# Mutations in a nanobody designed against the bacterial 10 kDa chaperonin

The surface that the nanobody covered on its target, the bacterial 10 kDa chaperonin, consisted of strands, loops and a short helical turn. It included a lysine-rich stretch early in the chain and a largely hydrophobic C-terminus.

Target sequence: MLEGKKILPNKILVKRVIIKKDRTDSGIIIPDMAEEVTFVGEVILVGDVPAKLQEPIKIGDRVMYPPRAFQKVRVDDIDYALLNYTDVLLFW

Starting nanobody sequence: QVQLVESGGGLVQAGGSLRLSCAASGFTVSGNVMHWYRQAPGKEREWVAAISVVFGNTHYADSVKGRFTISRDNAKNTVYLQMNSLKPEDTAVYYCNVLVVRRGDYVDDYWGQGTQVTVSS

This is the structural model for those sequences.
Amino acid sequence: MLEGKKILPNKILVKRVIIKKDRTDSGIIIPDMAEEVTFVGEVILVGDVPAKLQEPIKIGDRVMYPPRAFQKVRVDDIDYALLNYTDVLLFW
Amino acid sequence: QVQLVESGGGLVQAGGSLRLSCAASGFTVSGNVMHWYRQAPGKEREWVAAISVVFGNTHYADSVKGRFTISRDNAKNTVYLQMNSLKPEDTAVYYCNVLVVRRGDYVDDYWGQGTQVTVSS
């Protein structure tokens, strides 16, 4: 249970989500979705918002992030990823 | 139609440099996550570098960190990979890739046809 928990400024806590593919036309076989390329997560907690963002990252947003740019955080037997804002590739 | 066209590959001696280009059409490089990948003969494709949308931050595989630089030119809608201090183990076909977010959790990937880089000892 993360209710009432806080994280430091410039950090976000995410839970990894499964990427859904609409199409791929490269003809190249993509490794398993758990591969090293790019992860997508749902934002669960957000530290203080960086002044540089026109629109802040919010709880419930999706973020793309590199698989090696996070610290694993385990709470109540659930694994989360703790990221710096600067490691977010894209959010929506 | 999304297209990615890589260029700039060739034969180079170890220690040398090359700059690869990825010309994009059908989307903007500034609004999408751009990657470089490579595939050596008989090996699996491996990730090399990425440039983010949110701050323009760059990320690299450990094997190329300090030697390769990804960048973009938004006016030309082009992404570059500057490769310095090249080694024979950098020999591979280099691919440009874009991830396009469609709806909610839907993500499509698009790939170029690749450009060959050969590093001789």

All structures and binding effects described here came from computation rather than experiment. Each variant was built on the best design so far, the incumbent, and compared with it. Residues were numbered sequentially along each chain, without an antibody numbering scheme.

## His35Glu

His35Glu, in CDR1, ranked far higher than the starting design and became the incumbent. The starting nanobody could not be placed reliably on the target, whereas the variant could, with Glu35 hydrogen-bonded to target Thr38. A carboxylate is a good acceptor for a threonine hydroxyl, and this pairing may have anchored the complex.

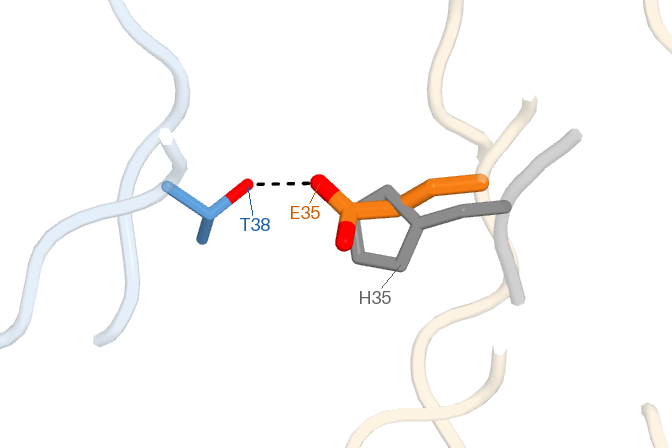
His35Glu beside target Thr38, with the old side chain gray, the new one orange and target residues blue. Throughout, dashed lines are the polar contacts of just the one model drawn; a bond that most other predictions lack is treated as absent in the text.

## Ala50Val and Val53Ile

The CDR2 pair Ala50Val and Val53Ile was predicted to be very harmful. Ala50 had rested against target Leu89, while Val53 had paired backbones with that leucine and touched target Leu90. The variant had no dependable binding mode, suggesting little room for extra bulk at one or both positions.

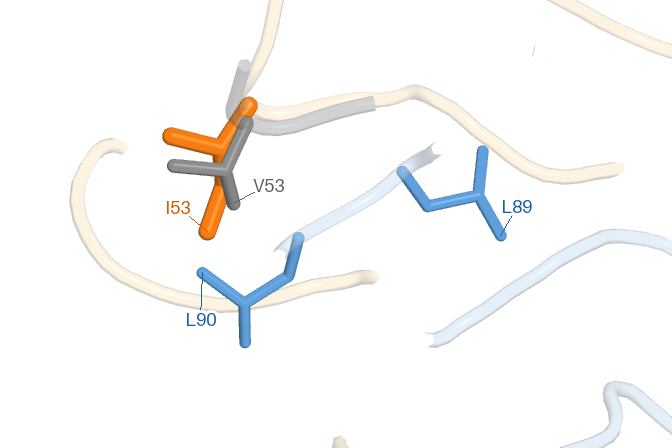
Val53Ile with target Leu89 and Leu90.

## Val33Ile and Tyr106Asp

Combining Val33Ile in CDR1 with Tyr106Asp in CDR3 ranked far lower. Val33 had sat against target Met64, Leu89 and Leu90, and Tyr106 along target Lys20, Lys21 and Asp22. No reliable complex emerged, possibly through crowding of the hydrophobic patch or an acid placed near target Asp22.

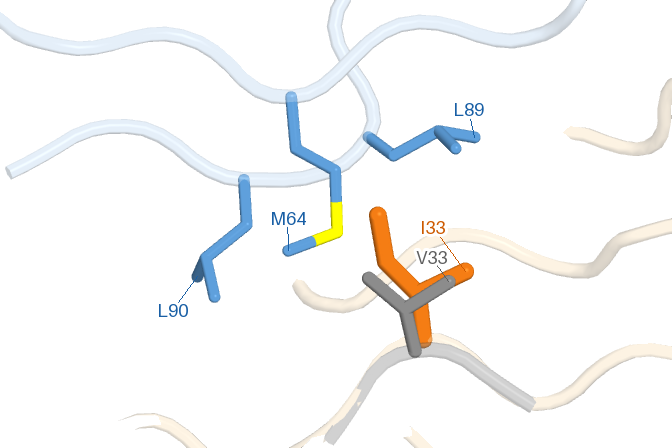
Val33Ile, laid onto the earlier design's pose, with target Met64, Leu89 and Leu90.

## Tyr106Lys

On its own, Tyr106Lys was expected to hurt. The tyrosine's packing on target Lys20, Lys21 and Asp22 gave way to no persistent contact, and binder Arg102 and Arg103 lost their hold on Asp22, although contacts formed elsewhere. A positive charge probably fitted poorly beside the target's lysines.

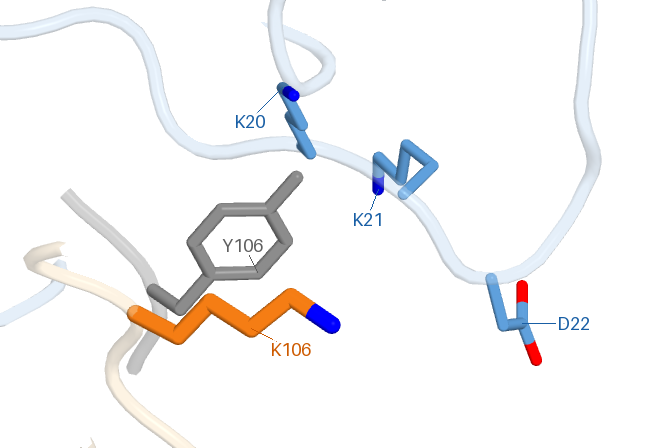
Tyr106Lys with target Lys20, Lys21 and Asp22.

## Tyr110Pro

The CDR3 mutation Tyr110Pro ranked far lower. Tyr110 had both packed against and hydrogen-bonded to target Arg23, and with proline the nanobody's placement became uncertain. Loss of the phenol ring, the constraint that proline puts on the backbone, or both could have been responsible.

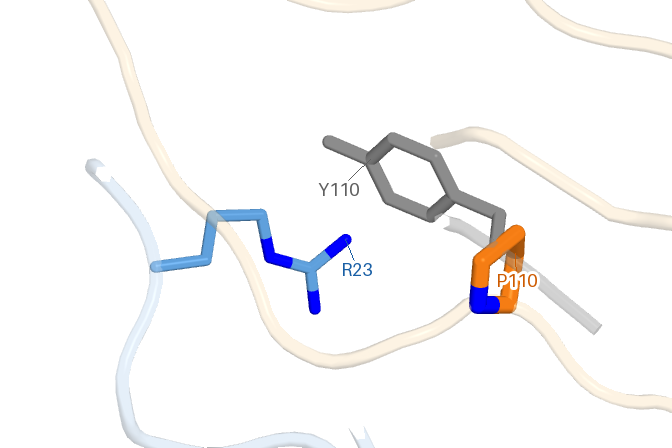
Tyr110Pro, laid onto the earlier design's pose, with target Arg23.

## Asp105Ile

Asp105Ile, also in CDR3, was predicted to be harmful. The aspartate had formed a salt bridge with target Arg62 and a backbone hydrogen bond with target Lys20. Isoleucine only grazed those residues, and its inability to pair with the arginine's charge was a likely cause.

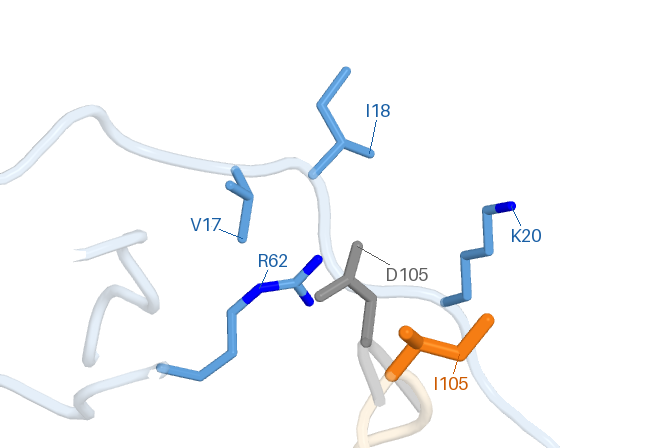
Asp105Ile with target Val17, Ile18, Lys20 and Arg62.

## Glu35Leu and Val53Gly

Together, Glu35Leu and Val53Gly were expected to hurt greatly, and no convincing complex was found. Leucine could not reproduce the hydrogen bond to target Thr38. Glycine removed the side chain that had met target Leu90 and may have loosened the backbone paired with target Leu89. Either change might have sufficed.

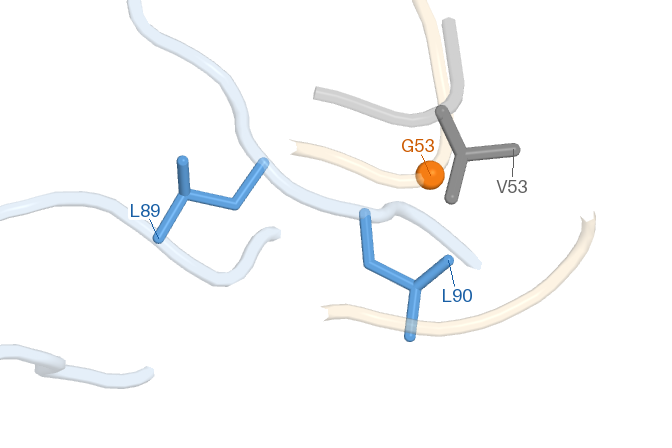
Val53Gly with target Leu89 and Leu90.

## Ser52Gly and Gly104Arg

The variant carrying Ser52Gly in CDR2 and Gly104Arg in CDR3 ranked higher and became the incumbent. Arg104 kept the glycine's backbone hydrogen bond to target Trp92, added one to the backbone of target Gly60, and lay against target Arg62 despite their like charges.

Gly52 lost most of the serine's contact with target Leu89. Nearby, binder Asn57 gained a hydrogen bond to the backbone of target Val88, while binder Ala50 and Val54 gave up contacts in the Leu89–Leu90 stretch. The arginine's reach or the rearranged CDR2 may have brought the gain, but neither mutation was tested alone.

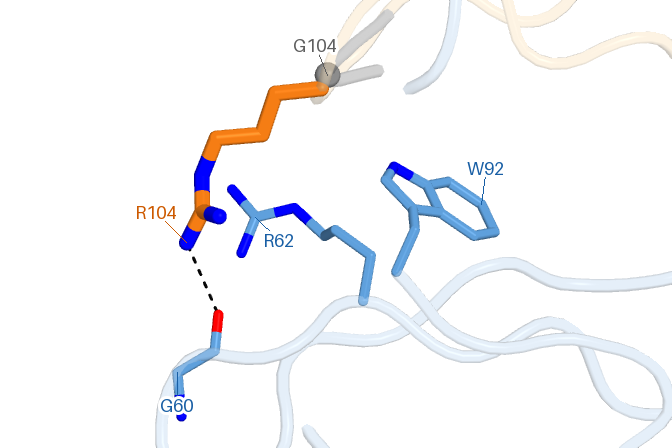
Gly104Arg with target Gly60, Arg62 and Trp92.

## Asp105Thr

Against the new incumbent, Asp105Thr ranked lower. The salt bridge to target Arg62 disappeared, leaving only glancing contact with that residue and target Lys20. Since polar threonine and nonpolar isoleucine both fell short, the negative charge appeared to be what mattered.

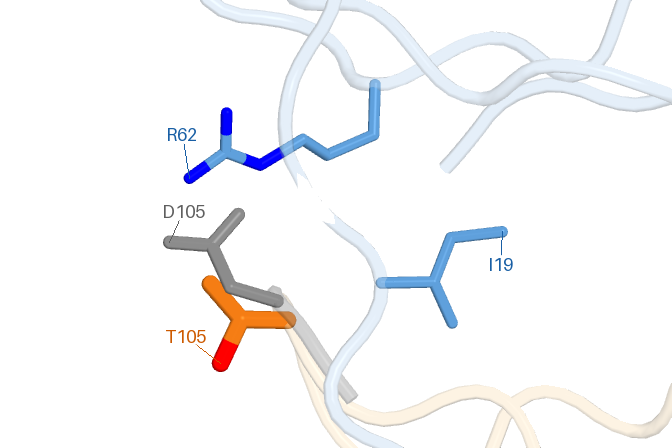
Asp105Thr with target Ile19 and Arg62.

## Val54Phe and Val107Trp

Val54Phe in CDR2 with Val107Trp in CDR3 was predicted to be very harmful. Val54 had touched target Phe91, and Val107 had nestled among target Ile19, Met64 and Trp92. The variant could not be positioned with confidence, perhaps because one or both aromatic side chains were too large.

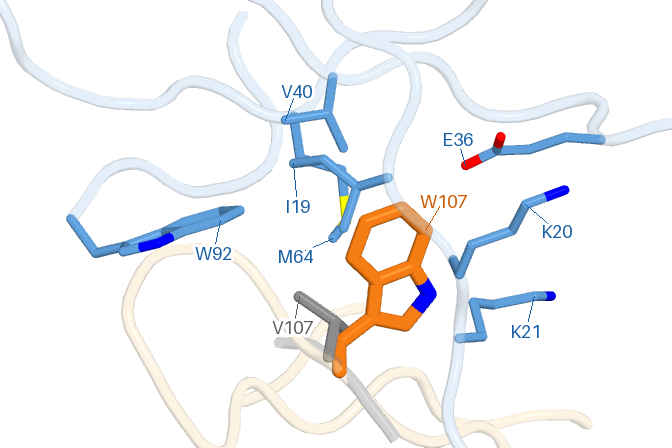
Val107Trp with surrounding target residues, including Ile19, Met64 and Trp92.

## Ala50Tyr and Phe55Leu

The CDR2 mutations Ala50Tyr and Phe55Leu were jointly expected to hurt. Tyr50 packed against target Pro66 and Leu89, where alanine had only brushed the leucine, but framework Trp47 lost target Pro67. Leu55 kept the phenylalanine's contacts with target Tyr85 and Thr86 but missed target Leu53. The added packing apparently failed to offset these losses.

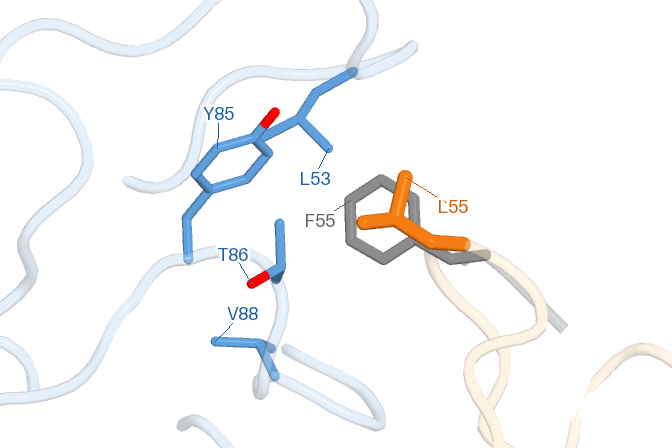
Phe55Leu with target Leu53, Tyr85, Thr86 and Val88.

## Arg103Ile

Arg103Ile in CDR3 ranked lower. Both the old and new residues made only marginal contact with target Trp92, and binder Val54 even regained a backbone hydrogen bond with target Leu89. The contacts did not explain this result.

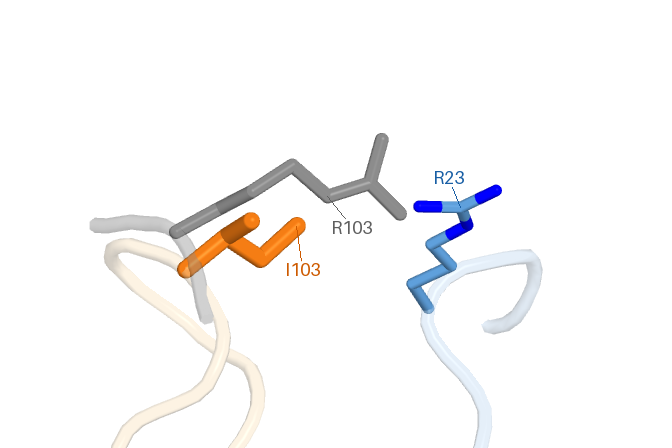
Arg103Ile with target Arg23.

## Tyr106Gln and Asp109Val

The CDR3 pair Tyr106Gln and Asp109Val was predicted to be helpful, and both were carried forward. Gln106 gave up the tyrosine's packing on target Lys20 and merely skimmed target Ile19 and Arg23. Whereas Asp109 had hardly engaged the target, Val109 packed against Lys20 and Lys21 and formed backbone hydrogen bonds with Lys21 and Arg23.

Binder Val107 also gained backbone bonds with target Ile19 and Lys21. Valine favors extended backbones, so it plausibly helped CDR3 pair with this strand, although its effect was not separated from that of Gln106.

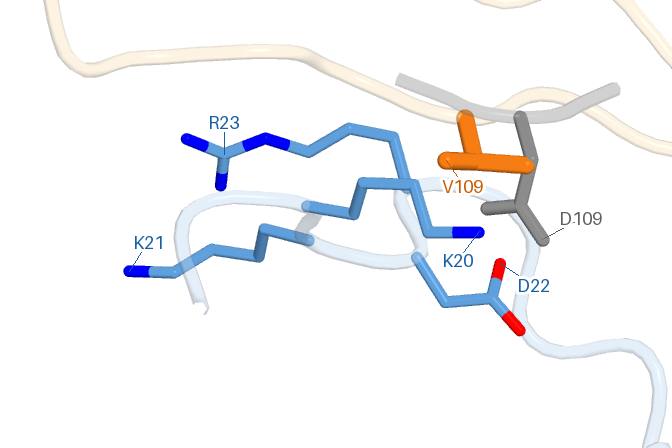
Asp109Val with target Lys20, Lys21, Asp22 and Arg23.

## Leu99Ala

Shortening a CDR3 side chain with Leu99Ala ranked far lower. Alanine still touched target Met64, as leucine had, but binder Val107 lost its backbone bonds to target Ile19 and Lys21 and its packing on Lys20. The leucine therefore seemed to support the loop shape needed for strand pairing.

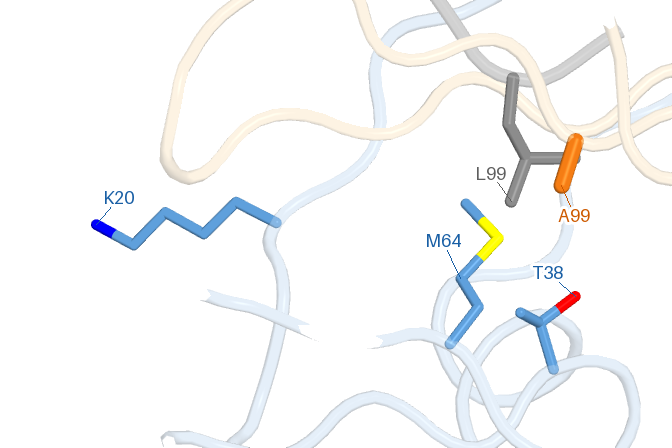
Leu99Ala with target Lys20, Thr38 and Met64.

## Val33Glu and Val54Trp

Val33Glu with Val54Trp was predicted to be harmful. Glu33 retained target Met64 and Leu89 but lost Leu90, which Trp54 now contacted along with target Phe91. The framework gained contacts with target Met33 and Ala34, while binder Trp111 lost target Thr24. Placing a charge against a hydrophobic patch was one plausible cost.

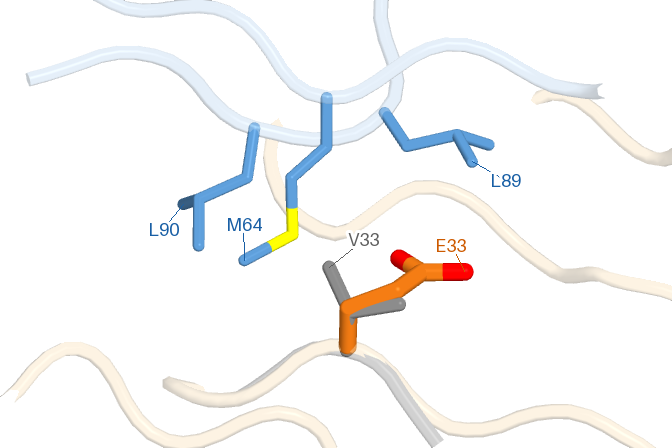
Val33Glu with target Met64, Leu89 and Leu90.

## Phe55Trp

Phe55Trp was predicted to be harmless, ranking about level with the incumbent, which was retained. Tryptophan lay against target Leu53, Tyr85 and Thr86 just as phenylalanine had, so the site seemed to accept a larger ring without rewarding it.

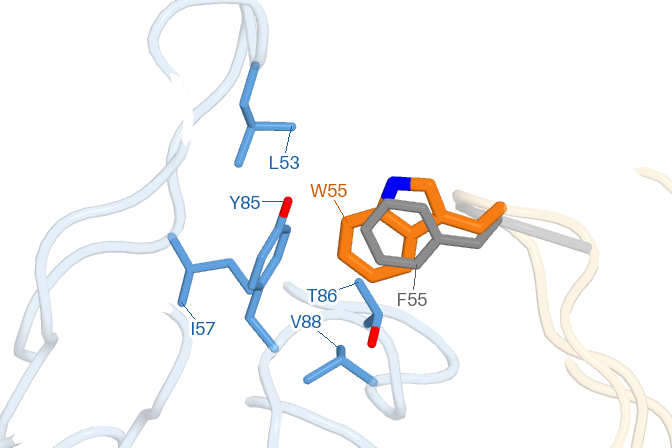
Phe55Trp with target Leu53, Ile57, Tyr85, Thr86 and Val88.

## Ala50Thr and Val109Pro

Ala50Thr combined with Val109Pro ranked lower. Thr50 met target Leu89 more fully than alanine had, and binder Glu35 gained a salt bridge to target Lys21. Pro109 still touched that lysine but lost the valine's backbone bonds, and binder Val107 lost its bond to target Ile19. Proline lacks an amide hydrogen and probably interrupted the strand pairing.

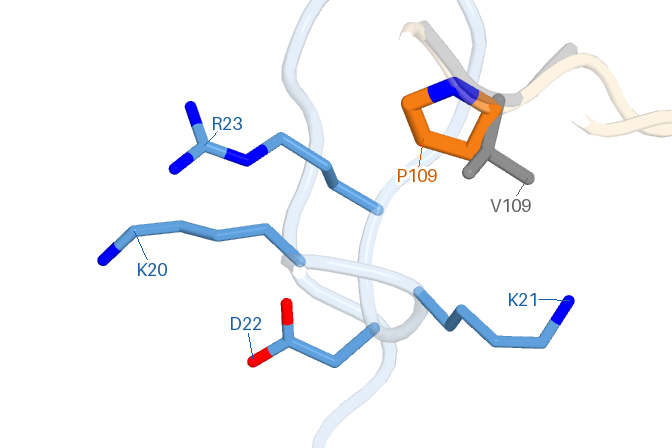
Val109Pro with target Lys20, Lys21, Asp22 and Arg23.

## Arg103Gly

Arg103Gly was expected neither to help nor to hurt, and was not adopted. Glycine made a backbone hydrogen bond to target Trp92, which arginine had scarcely reached. The arginine side chain thus looked dispensable, and the earlier isoleucine may have been disfavored because its branching restricted the loop.

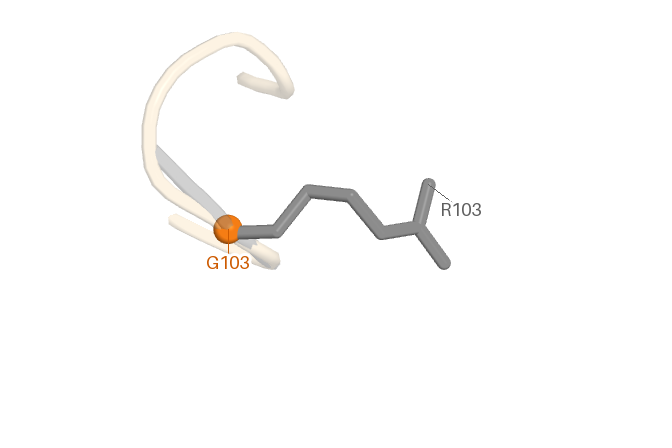
Arg103Gly, with no target residue close enough to be drawn.

## Val54Phe and Val107Trp, repeated

Applied to the updated incumbent, Val54Phe and Val107Trp again ranked far lower. This time a complex could be modelled, in which Phe54 touched target Leu90 as well as Phe91. Trp107 reached target Val17 and Val40 but lost Lys20, Met64 and the backbone bonds to Ile19 and Lys21. Binder Val109 also lost its bond to target Lys21, suggesting that the bulky indole pushed CDR3 off the strand, though Phe54 may have contributed.

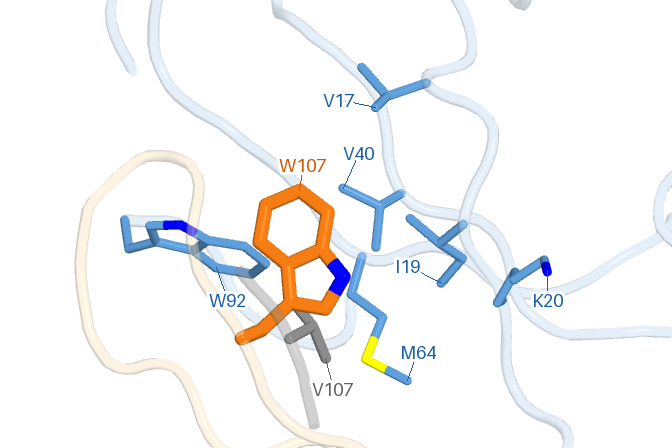
Val107Trp with target Val17, Ile19, Lys20, Val40, Met64 and Trp92.

## The final design and the target's preferences

The best design carried His35Glu, Ser52Gly, Gly104Arg, Tyr106Gln and Asp109Val. It ranked far higher than the starting nanobody, and its interface was predicted with confidence.

Final nanobody sequence: QVQLVESGGGLVQAGGSLRLSCAASGFTVSGNVMEWYRQAPGKEREWVAAIGVVFGNTHYADSVKGRFTISRDNAKNTVYLQMNSLKPEDTAVYYCNVLVVRRRDQVDVYWGQGTQVTVSS

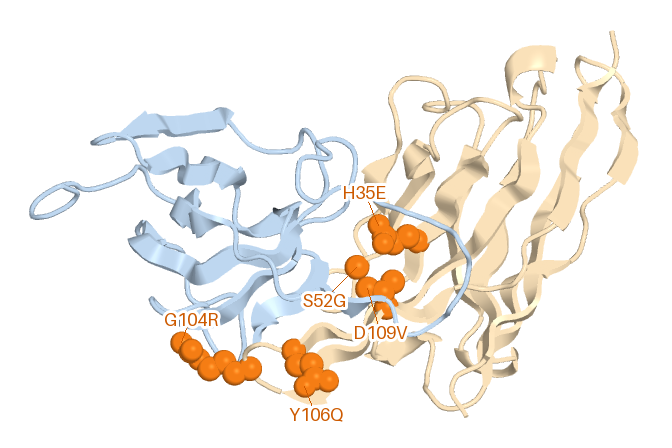
The final complex, with the target pale blue, the binder pale orange and side chains that differ from the start as orange spheres.

The predictions favored a binder that paired backbones with two target strands: Val53 with target Leu89, and Val107 and Val109 along target Ile19 to Arg23. Compact, branched valines suited these positions, with Leu99 apparently supporting CDR3. Binder Val33 covered the hydrophobic patch of target Met64, Leu89 and Leu90, and either phenylalanine or tryptophan served at binder position 55.

Among polar residues, the predictions favored glutamate at binder position 35, facing target Thr38, and aspartate at 105, facing target Arg62. Arginine at 104, reaching the backbone of target Gly60, belonged to a favorable pair. They disfavored a neutral replacement for Asp105, lysine at 106, isoleucine at 103, alanine at 99 and proline at 110. On the weaker evidence of paired mutations, they also argued against proline at 109, a charge at 33, and added bulk at 33, 50, 53, 54 or 107.